# Substitutions in a minibinder against haloacid dehalogenase-like hydrolase domain-containing protein 3

The target is haloacid dehalogenase-like hydrolase domain-containing protein 3 from Panicoideae, possibly a single domain of it.

Target sequence: MGAGAREYYDYRRAIYGDITHKAILVDAAGTLLAPTEPMAQVYRTIGQKYGVDYSEDEILMRYRRAYAQPWGKSRLRYVNDGRPFWQYIVSSSTGCSDLQYFEELYQYYTTEKAWHLCDPDAGRVFQALRRAGVKTAVVSNFDTRLRPLLQALKCDHWFDAVAISAEVGFHFKTMQT

Starting binder sequence: MEVRFLPNGLAVITLKGEDGSAVSVIANRSFVEGLTPEEWEELREAMERARENPDLIVELARVVARIALRAYLRRQ

Here is the predicted structure of the unmutated complex.
């Protein structure tokens, strides 16, 4: 359902003449991008050839439990490509620790197949904003896969800046995105 | 500074200047609801700098990312 994103875009059009935006920043997950399919469905479907036999409801319950646990005594959740954290999540959610299974899921979520724009008109909106001179940025709690993902989705050129919490959390002096 | 909540769980935070210029941050509603007063001030200052100089949108993006990380760590 894209009603919220459409309502936001309509709101922007309605006030465009009354307010001159200089910059717009958008959160990536849930605002710009959404998973194409529910995670439990993907985990189960890919997991079939690896012997995963939990139901989607059980995978989701286990995922939520694992995701809610503190990982945060270290910066591992947000370190680099996120593999240690996501490997933990996948094995906890499905009971399967097969490395090929994890890699298949990991690579799937780096592709454009795994994600779609919450609003199919977003490209037109960002292009209009940029033609009007509005600076745009996207921020994400994703690991460092965000930039390749935006490139795969052909929307990296919509943004003047990309910021990733994983890079900021390390207190790096430079933004690598 | 104005916050508008949308039906689908999004929030729009807008900082508007006297000249009619504006900067907006669009995020999940939970981001807005999780901010401390200190984080609200930090965000306001970064948005004001970006409103005055849009080339500073990178700085605003970093501030938002840092605030989001702090909020996540508080919930753990």

All structures and binding effects described here are computed predictions, not measurements.

## 1. Variant L6V+S24K+I57T

L6V+S24K+I57T is compared with the starting binder, which serves as the template. The predicted verdict is a loss. In the template, binder S24 in strand 3 pairs its backbone with target A23 and L25 and hydrogen-bonds to H21. Binder I57 in helix 3 rests against target A23, K135, T136 and A137, while L6 in strand 1 has no stable contact. The variant has no reliable docking model, but a smaller, polar threonine at 57 may weaken the packing.

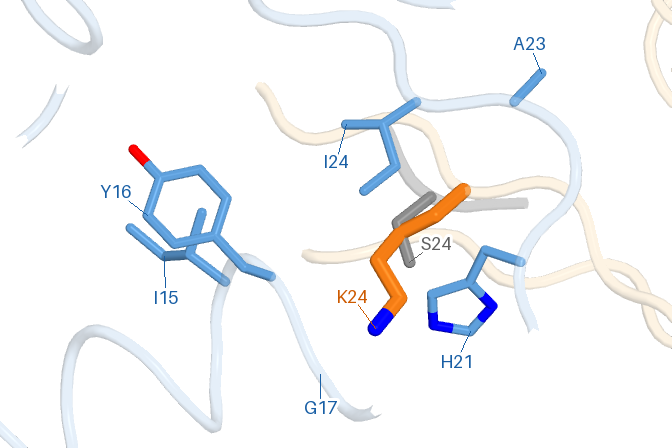
Close-up of S24K near target H21, A23 and I24, with the old side chain gray, the new one orange and target residues blue. In every panel, a dashed line is a polar contact in that particular model; the text follows the consensus of the predictions, so the two can differ.

## 2. Variant I26E+L60M+Q76Y

Consider I26E+L60M+Q76Y. Relative to the template, predicted affinity is lowered. Binder I26 continues the backbone pairing with target L25 and D27 and lies against V26. Binder L60 in helix 3 meets target L25, and the terminal Q76 meets target P70. The variant cannot be placed with confidence. Burying a glutamate beside a target valine is a plausible cost, though it is not tested alone.

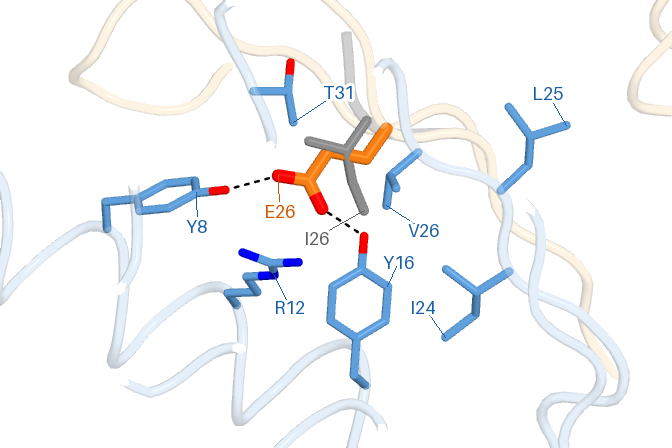
Close-up of I26E with target I24, L25 and V26.

## 3. Variant P54L+V64L+Q76R

With P54L+V64L+Q76R, predicted binding goes down. In the template, binder loop residue P54 lies against target K22 and K135, V64 in helix 3 against target L25 and V139, and Q76 against target P70. No dependable pose emerges. Losing proline's rigidity, crowding position 64 or adding a positive charge near target R77 could each contribute.

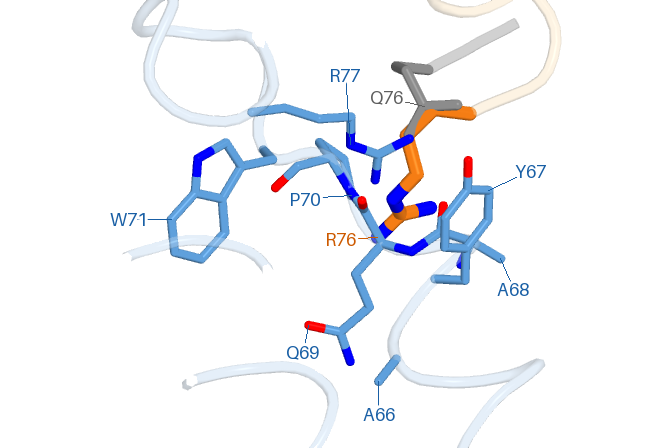
Close-up of Q76R with target P70, W71 and R77, the variant laid onto the earlier design's pose.

## 4. Variant I26V+I57A+A65K

Assuming the binder acquires I26V+I57A+A65K, the complex is expected to be much less stable. The substitutions shorten both binder I26, which contacts target V26, and I57, which sits between target A23 and A137. They also put a long, charged side chain at binder A65, which has a backbone hydrogen bond with target S165. The binding mode becomes uncertain, perhaps reflecting lost hydrophobic packing together with crowding under helix 3.

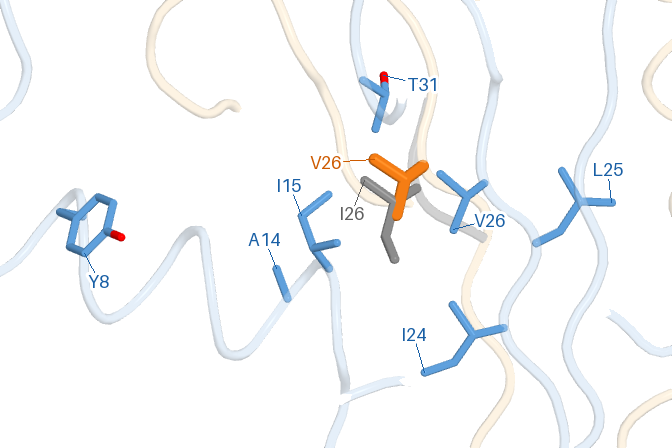
Close-up of I26V with target I15, L25 and V26.

## 5. Variant N8W+S24Y+Q76M

N8W+S24Y+Q76M is predicted to disfavor binding. Binder N8 is a loop residue without a persistent target contact. Tyrosine replaces the small binder serine that hydrogen-bonds to target H21, and methionine removes the amide beside target P70. Because the variant is not confidently docked, its contacts cannot explain the decline.

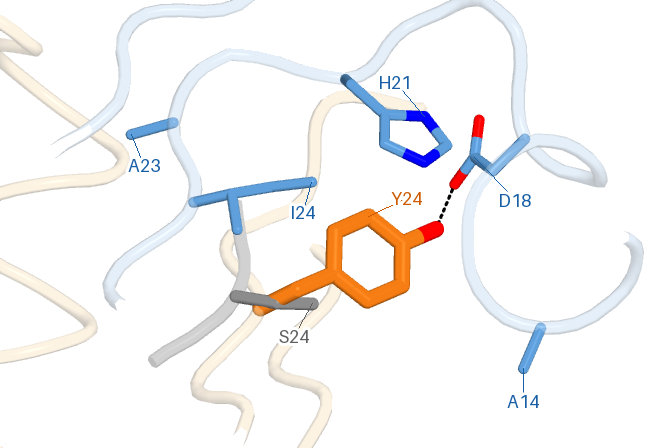
Close-up of S24Y with target D18, H21 and A23.

## 6. Variant R29A

Checked computationally, R29A looks neutral. Binder position 29, in helix 1, makes no lasting target contact as either arginine or alanine, so its charge appears to matter little to the interface. The starting binder remains the template.

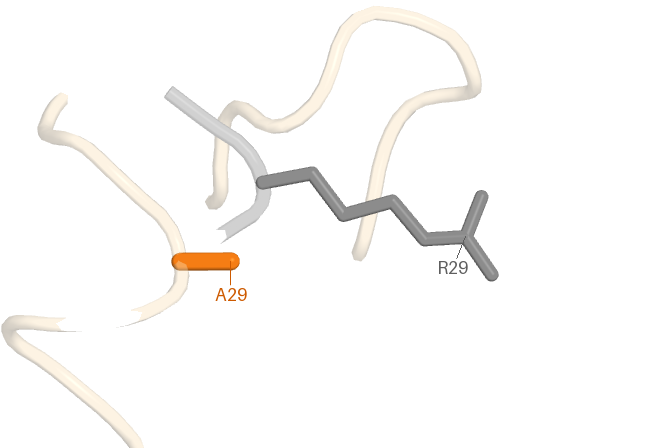
Close-up of R29A, with no target residue near enough to be drawn.

## 7. Variant S24D+A61F+V64T

For S24D+A61F+V64T, the predicted verdict is a large loss. Binder A61 in helix 3 only grazes target L25, A137, V139 and A163, and phenylalanine may be too large for that space. V64T adds a hydroxyl against nonpolar target L25 and V139, while S24D puts a charge on the paired strand near target H21. With no trustworthy pose, these possible costs cannot be separated.

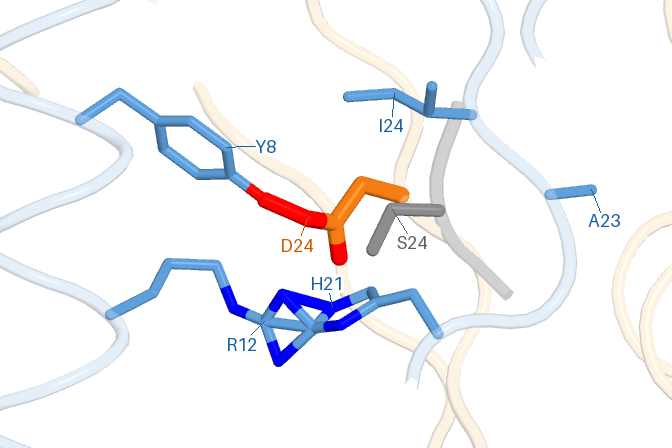
Close-up of S24D with target H21, A23 and I24.

## 8. Variant L6Y+A22K+Y72D

Consider L6Y+A22K+Y72D. Predicted affinity is raised substantially, and this variant becomes the template. Binder Y6 reaches target Y11, A14 and I15, where leucine had no stable contact. In strand 3, binder K22 keeps alanine's backbone hydrogen bonds to target T20 and K22 and its contact with H21, and adds a salt bridge to target D18. In helix 3, binder D72 trades tyrosine's hydrogen bond to target R77, and its packing on R77 and Y78, for a salt bridge with R77.

Binder V12, L69 and L73 also gain contacts with target I15, L76 and R75, respectively. Charge pairing with two target loops is a plausible source of the gain, but this variant isolates no substitution.

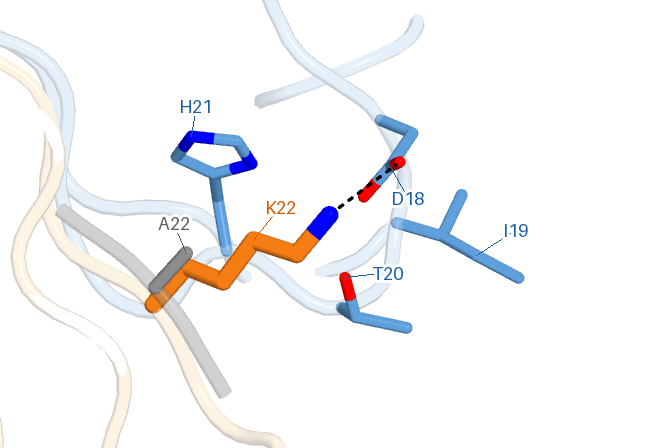
Close-up of A22K with target D18, T20 and H21.

## 9. Variant V23H+P54Y+I57E

With V23H+P54Y+I57E, predicted binding falls sharply. Binder V23 and I57 both cover target A23 in the template, and P54 borders target K22 and K135. The variant has no well-defined pose. Histidine and glutamate probably suit this nonpolar patch poorly, even with lysines nearby, and the bulky tyrosine may disturb the binder loop.

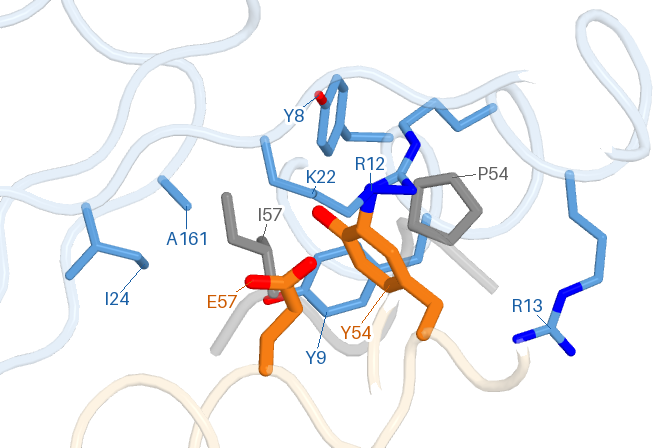
Close-up of I57E and P54Y with target K22, I24 and A161.

## 10. Variant Y6T

Assuming the binder acquires Y6T, the complex is expected to be about as stable as before. Threonine loses the ring's contacts with target Y11, A14 and I15, and binder V12 no longer meets target I15. These contacts therefore seem dispensable, suggesting that the gain in variant 8 owes more to A22K, Y72D or both. The template keeps Y6.

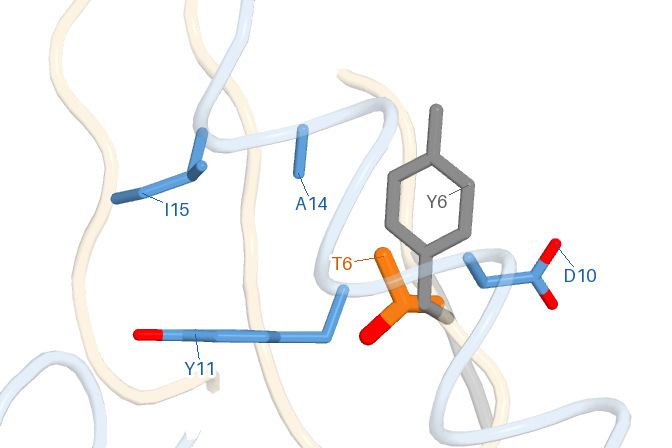
Close-up of Y6T with target Y11, A14 and I15.

## 11. Variant K22R+A61V+Q76I

K22R+A61V+Q76I is predicted to disfavor binding strongly. Arginine retains the charge with which binder K22 pairs with target D18, but changes its geometry. Valine, like the earlier phenylalanine, enlarges binder A61 facing the target's strands. Isoleucine cannot supply the side-chain hydrogen bonding of binder Q76, which in this template bonds to the backbone of target W71 and R75. No reliable pose is available to distinguish these explanations.

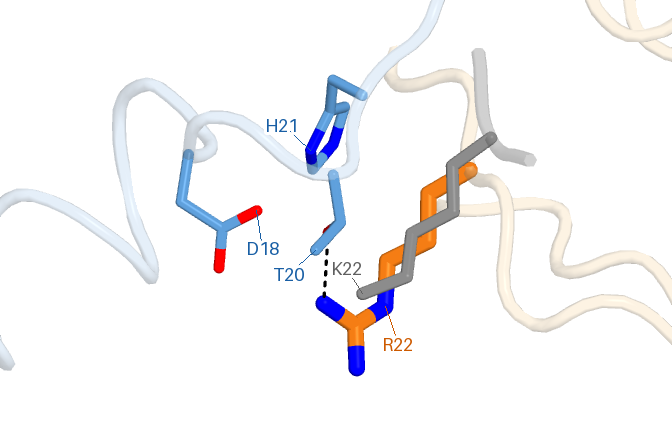
Close-up of K22R with target D18, T20 and H21.

## 12. Variant S24I+R66F+L69V

In silico, S24I+R66F+L69V looks like a step down. Binder I24 preserves the backbone pairing but only rests against target H21, without serine's hydrogen bond. In helix 3, binder F66 keeps the contact with target V168 and adds F172, whereas V69 gives up target L76 and F172 for S165. Binder L73 gains a backbone hydrogen bond to target R75, and Y6 loses target A14. The lost H21 bond and the shorter side chain at 69 may outweigh the additions.

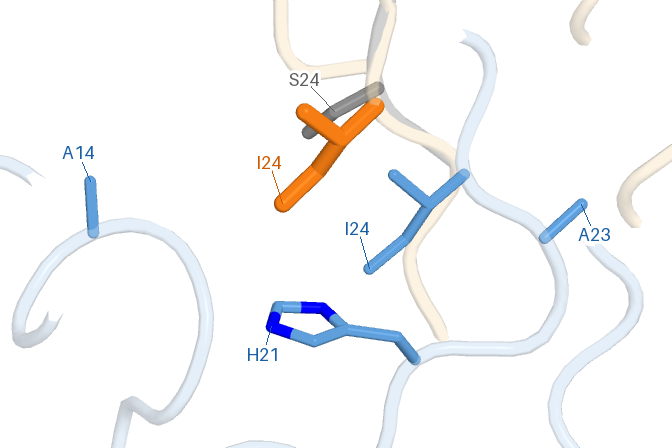
Close-up of S24I with target H21, A23 and I24.

## 13. Variant L10T+S24F+R62F

For L10T+S24F+R62F, the predicted verdict is a large loss. In strand 2, binder T10 loses leucine's contacts with target Y11 and T31. Binder F24 keeps the strand pairing but not the hydrogen bond to target H21, and F62 in helix 3, like arginine, only brushes target A163 and V168. Binder I26 gains target I24, but Y6 and V12 lose target A14 and I15, respectively, and the salt bridge from binder K22 to target D18 breaks. Weakening along this whole edge probably underlies the result.

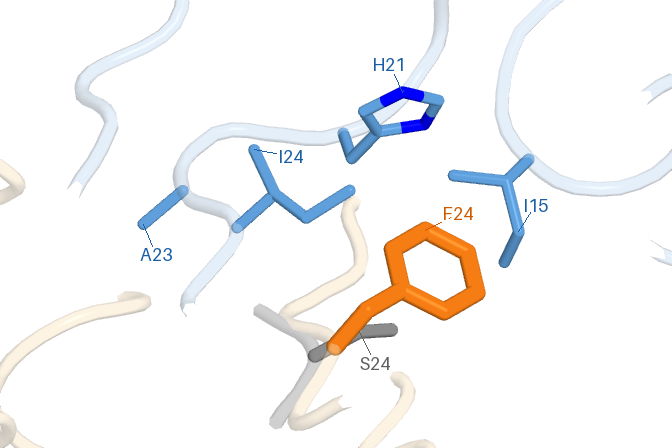
Close-up of S24F with target I15, H21 and A23.

## 14. Variant A68M

Consider A68M. Predicted affinity is raised, and the variant becomes the template. Alanine at this helix 3 position scarcely reaches target N141, whereas methionine lies against target D27, V139, S140 and N141. Its long, flexible side chain appears to fill unused space at the ends of the target's strands. The gain belongs to this substitution alone and comes despite binder L69 losing contact with target F172.

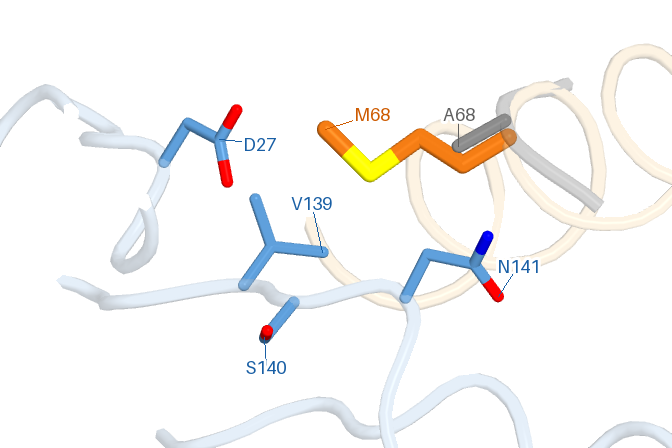
Close-up of A68M with target D27, V139, S140 and N141.

## 15. Variant V12S+R70L+Q76Y

With V12S+R70L+Q76Y, predicted binding goes down. Binder S12 in strand 2 loses valine's contact with target I15, and position 70 in helix 3 stays out of contact. Binder Y76 touches only target R75, giving up glutamine's packing on P70 and R77 and its hydrogen bonds to the W71 and R75 backbone. Binder D72 gains a hydrogen bond to target N141, but N28 loses one to the backbone of target A29, and binder R75 approaches the like-charged target R77. Since the I15 contact seems dispensable in variant 10, the altered terminus is the likelier cause.

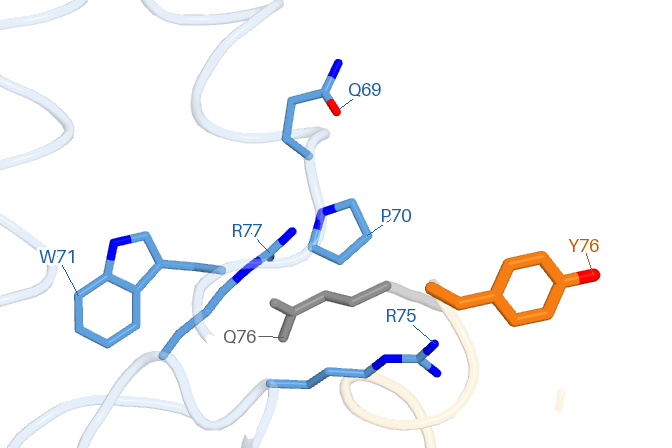
Close-up of Q76Y with target P70, W71, R75 and R77.

## Final design and the preferences of the target

The best design is variant 14, which carries L6Y+A22K+Y72D+A68M. It has a confidently modelled interface and is predicted to bind far better than the starting binder.

Final binder sequence: MEVRFYPNGLAVITLKGEDGSKVSVIANRSFVEGLTPEEWEELREAMERARENPDLIVELARVVARIMLRADLRRQ

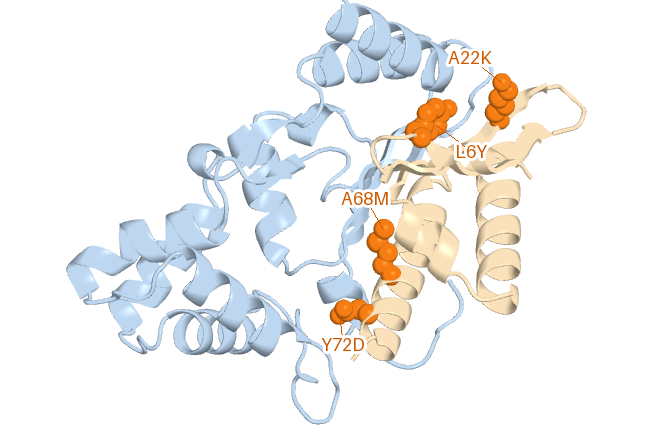
The final complex, with the target pale blue, the binder pale orange and side chains that differ from the start as orange spheres.

The predictions favor a binder whose strand 3 pairs through positions 22, 24 and 26 with the target backbone from T20 to D27, while helix 3 covers target A23, L25, A137 and V139. Nonpolar binder V23, I26, I57, L60 and V64 suit this core, with small alanines at 61 and 65 and methionine at 68 reaching toward target N141. At the edges, the models favor binder K22 opposite target D18, D72 opposite target R77, and the hydrogen bonds of S24 to target H21 and of Q76 to the target's W71 and R75 backbone. Binder positions 6 and 29 tolerate the single changes tested.

The predictions argue against charged or polar residues in the core, shortening I57, enlarging A61 or A65, and replacing S24 or Q76. These cautions come from combined substitutions, often without a reliable pose, so they are less certain than the predicted benefit of A68M.